# Fitting a minibinder to a DUF5119 protein

The binder covers a stretch of β-strands on a DUF5119 domain-containing protein from Bacteroidales. Valine and isoleucine side chains form a nonpolar patch there, bordered by polar and often acidic residues.

Target sequence: MKKQLYILMYGAISALLLASCVKDEVYNTSHPDKGAVSIHVNLPQGMGDYTVEIDGQSVQGSGATIVYPTLLSPGEHNLLMYNHPDGLTIADGIARVNAMADTQSNGNVILPMPGCLYSVSTTCTVTADDTVHIELDPLRRMRDLHFELTVAEGDPERIASVEGVLSGIAGTYTLATESPSREPMTTAPTFTRDGNRVTADTRLLGTADEAQILVLTLRFTDGKVQTIENDLTEMLRTFNTDMQTPLKISGTLLTPTAANPGTATITDWQVQEVVDITIK

Starting binder, 67 residues: MMTDEERKEAMAILLKTNMKRTNKDKETLIEEHKKTSDPEEKAEIYEEFLLAAKRYQFLLEKLRKLQ

In silico complex, binder last:
Amino acid sequence: MKKQLYILMYGAISALLLASCVKDEVYNTSHPDKGAVSIHVNLPQGMGDYTVEIDGQSVQGSGATIVYPTLLSPGEHNLLMYNHPDGLTIADGIARVNAMADTQSNGNVILPMPGCLYSVSTTCTVTADDTVHIELDPLRRMRDLHFELTVAEGDPERIASVEGVLSGIAGTYTLATESPSREPMTTAPTFTRDGNRVTADTRLLGTADEAQILVLTLRFTDGKVQTIENDLTEMLRTFNTDMQTPLKISGTLLTPTAANPGTATITDWQVQEVVDITIK
Amino acid sequence: MMTDEERKEAMAILLKTNMKRTNKDKETLIEEHKKTSDPEEKAEIYEEFLLAAKRYQFLLEKLRKLQ
Repeated sequence: MKKQLYILMYGAISALLLASCVKDEVYNTSHPDKGAVSIHVNLPQGMGDYTVEIDGQSVQGSGATIVYPTLLSPGEHNLLMYNHPDGLTIADGIARVNAMADTQSNGNVILPMPGCLYSVSTTCTVTADDTVHIELDPLRRMRDLHFELTVAEGDPERIASVEGVLSGIAGTYTLATESPSREPMTTAPTFTRDGNRVTADTRLLGTADEAQILVLTLRFTDGKVQTIENDLTEMLRTFNTDMQTPLKISGTLLTPTAANPGTATITDWQVQEVVDITIK
Repeated sequence: MMTDEERKEAMAILLKTNMKRTNKDKETLIEEHKKTSDPEEKAEIYEEFLLAAKRYQFLLEKLRKLQ
């Protein structure tokens, strides 16, 4: 109901803005029982090329304006728009994060930092012998999660590597419902160390119906290996409610010393939203 | 890069931790079911319990295959 009123009002405004594209009316003169669709996409930075699907038929786009190449019957039509980010496979209305290449992981470990999915699902109402003008505002469907561990005890130079796996992550996204899968997958964030700082970036479709457990494997220069298990579920409980704002999780990494020779631990976990204040 | 043995160990830790958490969820749902008298609410709690039980069995099977 509200969408039809918005589309009709918006279509009238868009028709005035696209007056120079009046040539499209020529395609309607031989088929007065059908209508055309003209699409304006408000392109997000980094989205790249995209697909528009109407009723299971598709057209590829790269610029802000597309005239849909097929005339459509009068009435309401479903429309999907989505980009083609690296590391995702999109088919049959489902975007899937590709699995990491691993002979022993059974394909349950997905890429930690794929390209970002943008999409919109909406409807358009076609009028016979006319052109409807619609405006699409694609939204980010993945949220960036940054890990930052600060070594506050022990010698950071003794850390040869840090590797992680994170559970309870959505592996697919349903374009039509604009929702991530509740079926859980695991990802493996790539940790790097620079001085006393150990960081990783990941880009996630969302959290799923399983706990978000981070298991870190620390390898020391003497060859010893320690694991640290942390349940991040509470800190991530609202992850899916704001996909537009990056999230940072930080903690204090305590590694063994001669005075404190036990197992490494992480304390003082904090979660915060990252606000990008860009100066023009 | 993790070795196959290190990844297998990390995945086993993930699965065991998720199983422990899922069992706590099942116990909580049993207690909620006991305390709730509304038939519709009890049915909803029972459905959540069945989902948790299925999740536990799925995790257990994954752990067994990992060995």

All structures and changes in binding described here are predictions, not measurements. Each variant is compared with the parent sequence, the best design up to that point.

## Helix 1 and the strands

Problem: Is L14E expected to increase the binder's affinity?

Solution: No change is expected, and the parent stays. The binder's Leu14 rests on target Val165, Ser167, Ile213 and Val215. Glutamate makes no lasting contact and the binder docks differently, so the tie does not show that this patch accepts a charge.

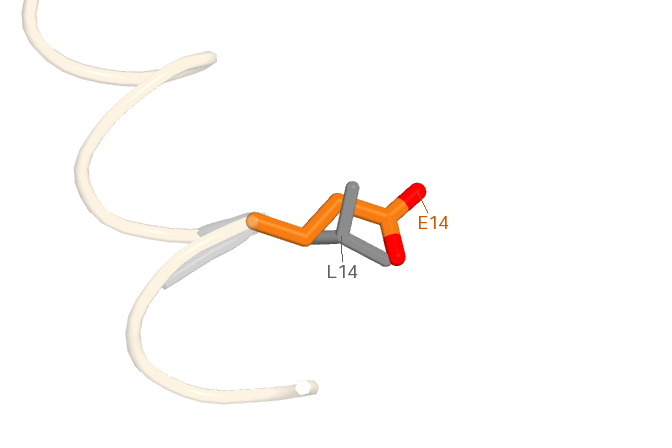
L14E, with the old binder overlaid on the new pose and no target residue in range (old side chains are gray, new ones orange and target residues, where drawn, blue). Dashes in these pictures mark polar contacts in a single prediction; only those that persist from model to model count as bonds in the text.

Problem: Will the modelled target be bound less tightly after N18Q?

Solution: Yes, less tightly. Glutamine keeps asparagine's hydrogen bonds to target Ser167 and the Ala211 backbone, but the binder's Arg55 loses its bond to the target's Asp209 backbone. The longer side chain may disturb the neighboring fit.

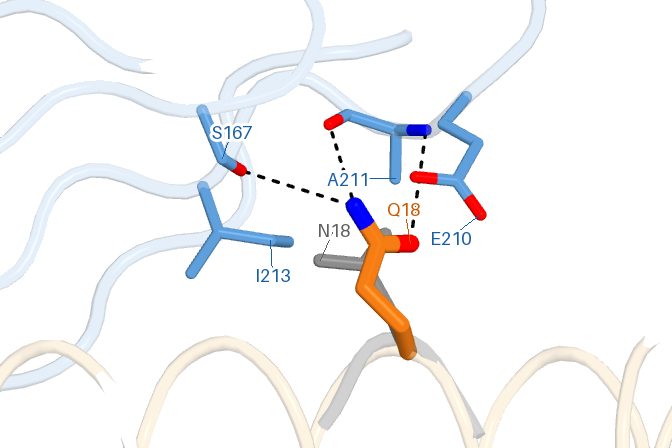
N18Q beside target Ser167, Glu210, Ala211 and Ile213.

Problem: Assess whether I13T damages predicted binding.

Solution: It doesn't; binding is stable, and the parent stays. The smaller threonine still touches target Val215 and Glu229 but gives up Thr227, apparently a dispensable contact.

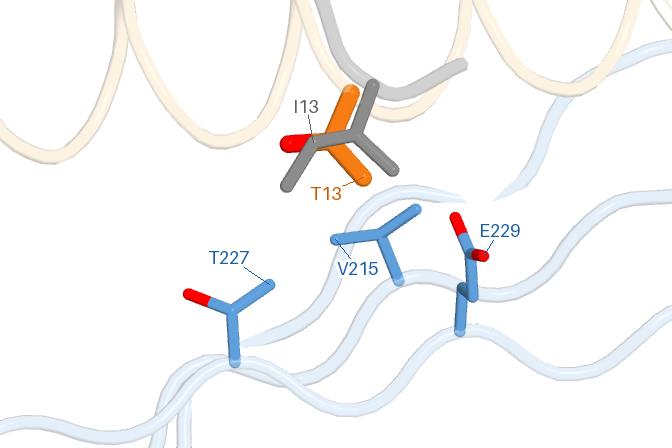
I13T with target Val215, Thr227 and Glu229.

Problem: Is R21N expected to raise affinity?

Solution: No; a large decrease is expected. The binder's Arg21 forms a salt bridge with target Asp231 and lies against Ala211 and Thr233. With short, neutral asparagine, no reliable pose emerges, suggesting that arginine's reach and charge matter.

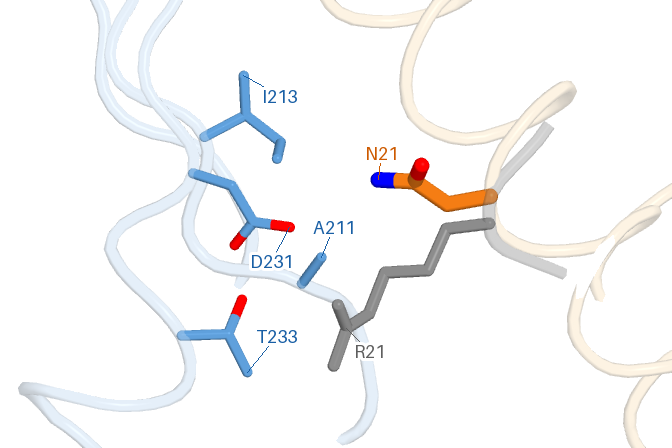
R21N near target Ala211, Ile213, Asp231 and Thr233.

## The loops and the neighboring patch

Problem: Will the modelled target be bound less tightly after F58K?

Solution: No, more tightly. Phe58, on the binder's second helix, has no lasting partner, whereas lysine forms a salt bridge with target Glu183, the likely source of the gain. F58K joins the parent sequence.

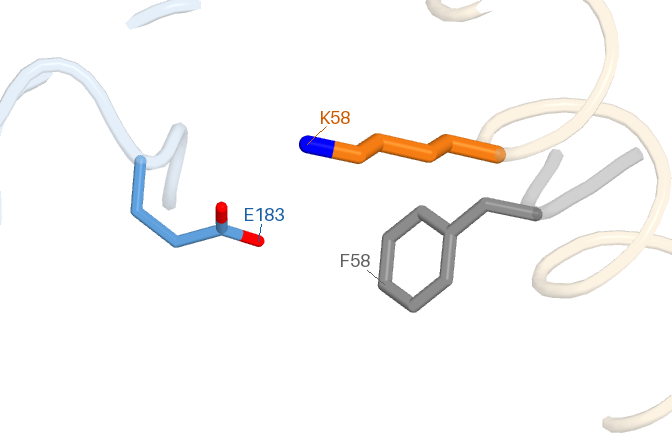
F58K with target Glu183.

Problem: Assess whether L14F damages predicted binding.

Solution: It does; binding suffers badly. Phenylalanine touches the same target residues as leucine, but binder Asn18 loses its bond to target Ser167, binder Ile13 leaves target Thr227, and binder Glu6 approaches the like-charged target Glu163. The ring may be too bulky to let the helix settle.

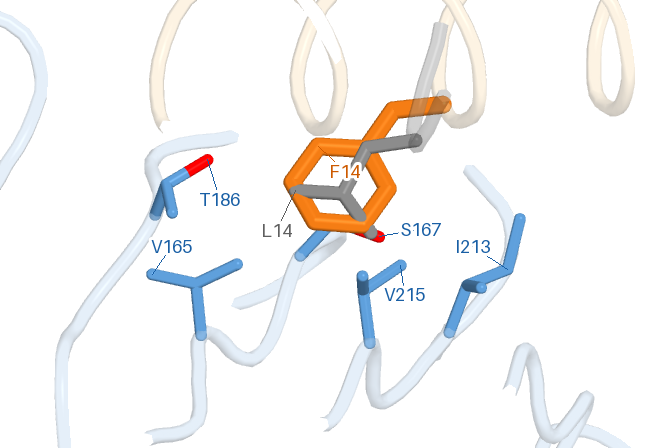
L14F against target Val165, Ser167, Thr186, Ile213 and Val215.

Problem: Is L51R expected to increase affinity?

Solution: Yes, an increase is expected, and L51R is carried forward. Neither side chain holds a steady contact with the target, so contacts don't explain it. Added positive charge may suit this acidic surface.

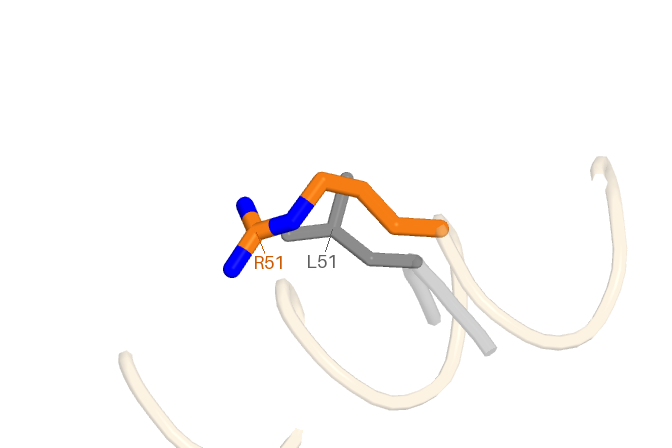
L51R, with no target residue close enough to draw.

## Around the rim of the patch

Problem: Will the modelled target be bound less tightly after M11H and N18D together?

Solution: Yes, far less tightly, with no dependable pose. In the parent, Met11 leans on target Val109, Val165 and Thr186, while Asn18 hydrogen-bonds to target Ser167 and the Ala211 backbone. Histidine is more polar than methionine, and aspartate lacks asparagine's donor group; either could be responsible.

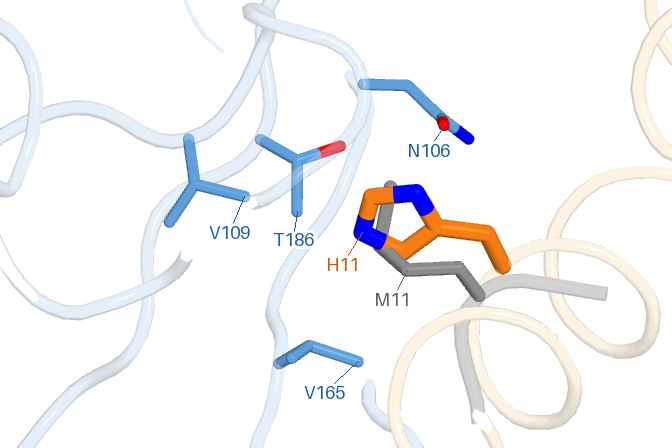
M11H near target Asn106, Val109, Val165 and Thr186.

Problem: Assess whether L14F with K62T damages predicted binding.

Solution: It does, severely, and the binder finds no convincing placement. The parent's Leu14 contacts target Val165 and Ser167, while its Lys62 only grazes target Pro184 and Glu210. L14F is already harmful alone, so the effect of K62T remains unknown.

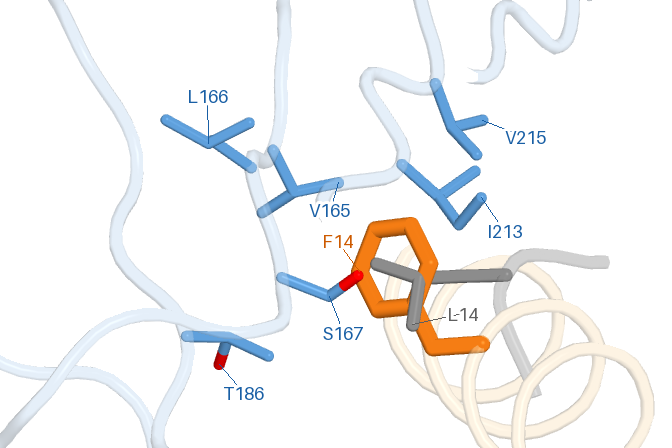
L14F among target Val165, Ser167, Thr186, Ile213 and Val215.

Problem: Is L59H expected to strengthen binding?

Solution: No; a decrease is expected. Histidine keeps leucine's contact with target Glu210 and adds a hydrogen bond to it. Meanwhile, binder Asn18 switches from the target's Ala211 backbone to Glu210. Extra hydrogen bonds to an exposed carboxylate may not repay the cost of displacing water.

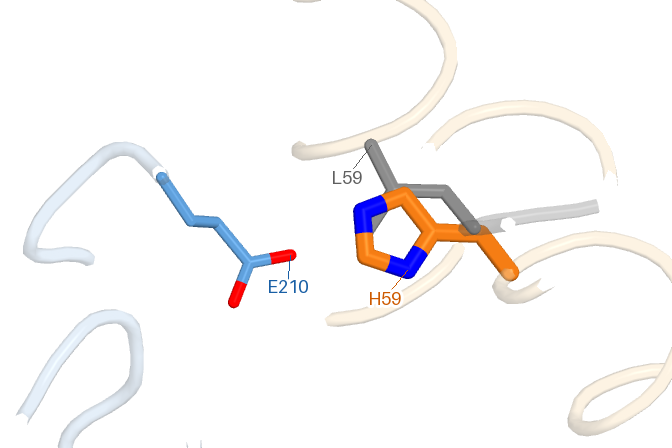
L59H beside target Glu210.

Problem: Will the modelled target be bound less tightly after R21A?

Solution: Yes, less tightly. Alanine loses the salt bridge to target Asp231 and the contact with Thr233. Both replacements of binder Arg21 thus point to the value of a long, positive side chain.

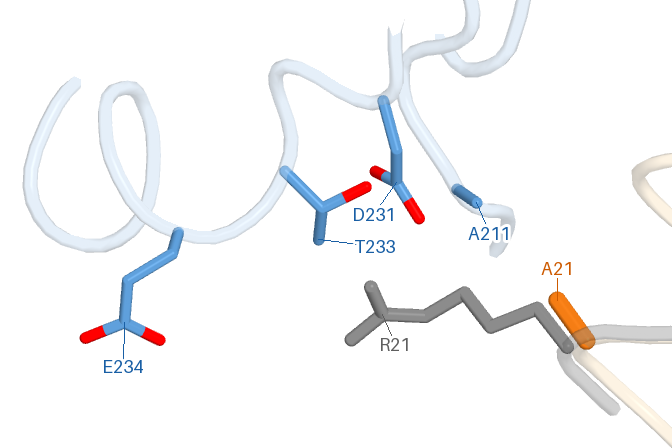
R21A near target Ala211, Asp231, Thr233 and Glu234.

## The N-terminal end and both helix faces

Problem: Assess whether A10M with R55Y damages predicted binding.

Solution: It doesn't; binding improves, and both mutations enter the parent. Where binder Ala10 only brushes the strands, methionine spreads across target Glu163, Gly164, Val165, Val215 and Thr217. Tyrosine keeps arginine's contact with target Glu210 and adds Pro184. Broader packing plausibly outweighs the contacts lost elsewhere, including binder Asn18's bond to target Ala211, but neither mutation can be credited alone.

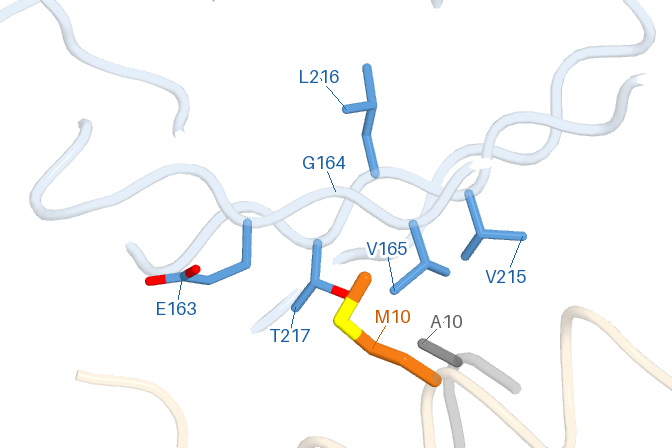
A10M over target Glu163, Gly164, Val165, Val215 and Thr217.

Problem: Is M2L expected to increase affinity?

Solution: Yes, an increase is expected, and M2L is kept. Methionine touches only target Glu163; leucine adds Thr217 and a backbone hydrogen bond to Glu163. Binder Met1 gains a backbone bond to target Arg219, and binder Arg7 a salt bridge to target Glu163. A better-seated N-terminus seems to outweigh binder Arg51's lost contacts with target Arg182 and Glu210.

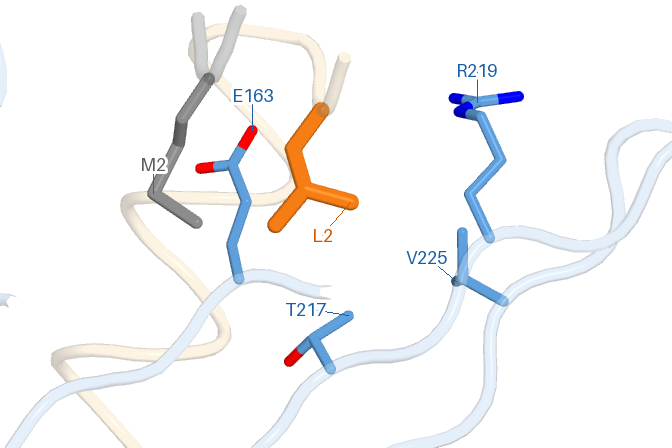
M2L with target Glu163, Thr217, Arg219 and Val225.

Problem: Will the modelled target be bound less tightly after L14I and K62E?

Solution: Yes, much less tightly. Isoleucine misses leucine's contacts with target Val165 and Thr186, and glutamate drops lysine's contact with target Asn108. The binder shifts and loses its N-terminal backbone bonds. Different branching, reversed charge or both could be the cause.

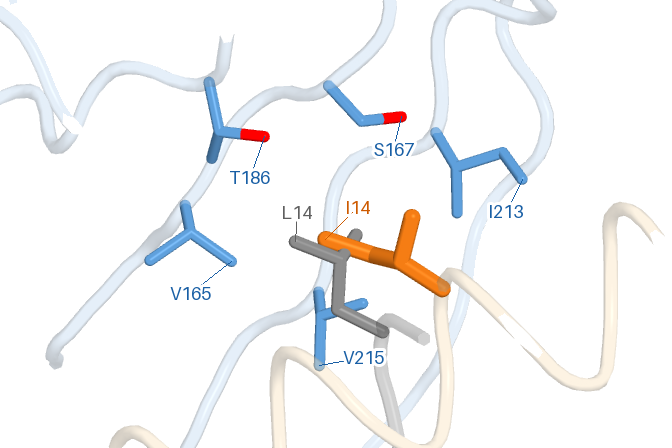
L14I with target Val165, Ser167, Thr186, Ile213 and Val215.

Problem: Assess whether A52Q with Y55E damages predicted binding.

Solution: It does; binding suffers greatly. Glutamine loses alanine's faint contact with target Glu210. Glutamate gives up tyrosine's packing on target Pro184 and puts a negative charge beside Glu210. The pose shifts, breaking the N-terminal backbone bonds. Repulsion is a plausible cause, though the mutations are not separated.

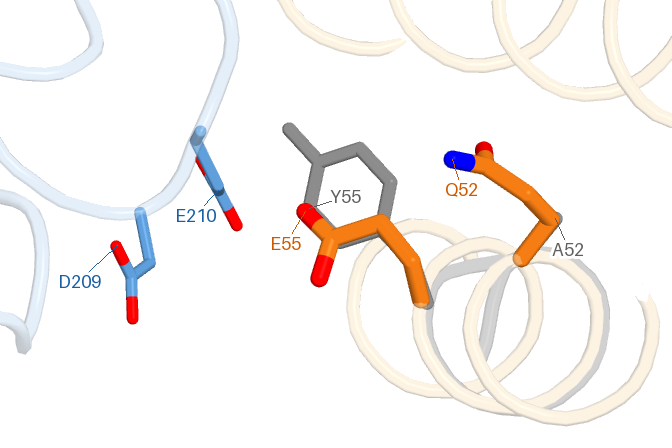
Y55E and A52Q near target Asp209 and Glu210, with the old binder overlaid on the new pose.

Problem: Is the pair E6M and L14E expected to increase affinity?

Solution: No; a large decrease is expected. Binder Glu6's salt bridge to target Arg219 and contact with Val225 disappear, as does all of binder Leu14's packing, and the binder docks differently. L14E alone is neutral in the starting design, but the parent has changed since, so the loss cannot be pinned on E6M.

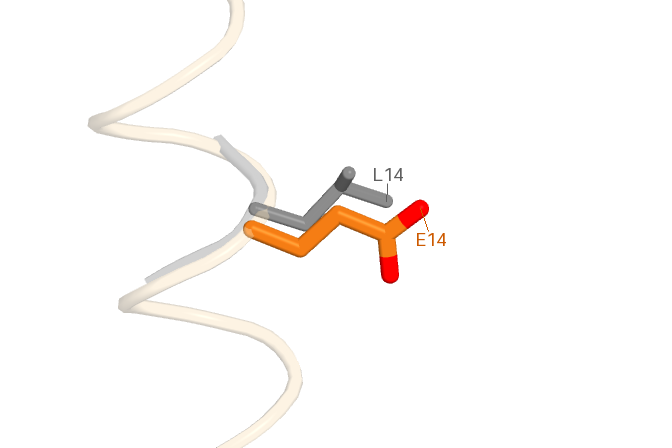
L14E, with the old binder overlaid on the new pose and no target residue in range.

## What this target wants

The best design carries M2L, A10M, L51R, R55Y and F58K. It is predicted to bind far better than the start, with a confidently modelled interface.

Final binder: MLTDEERKEMMAILLKTNMKRTNKDKETLIEEHKKTSDPEEKAEIYEEFLRAAKYYQKLLEKLRKLQ

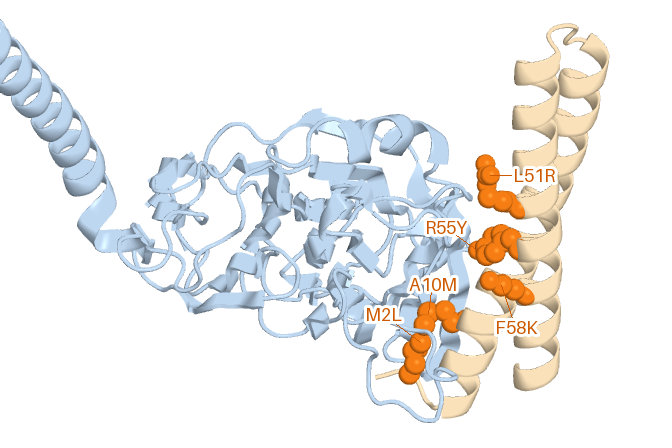
The final complex, with the target pale blue, the binder pale orange and the changed side chains as orange spheres.

The predictions favor flexible nonpolar side chains over the strands: binder Leu14 and Met10 on the target's Val165 and Val215 patch, with Leu2 against Glu163 and Thr217. Binder position 13 tolerates threonine.

Around that center, they favor binder Asn18 bonded to target Ser167 and binder Tyr55 on target Pro184 and Glu210. Charges are best complemented: binder Arg21, Lys58, Arg7, Arg51 and Glu6 pair with target Asp231, Glu183, Glu163, Asp209 and Arg219, respectively.

In the binder, the predictions argue against a ring at position 14, a shorter, neutral residue at 21, glutamine at 18 and histidine at 59. More tentatively, since the evidence comes from paired mutations, they disfavor new acidic residues facing the target's loops.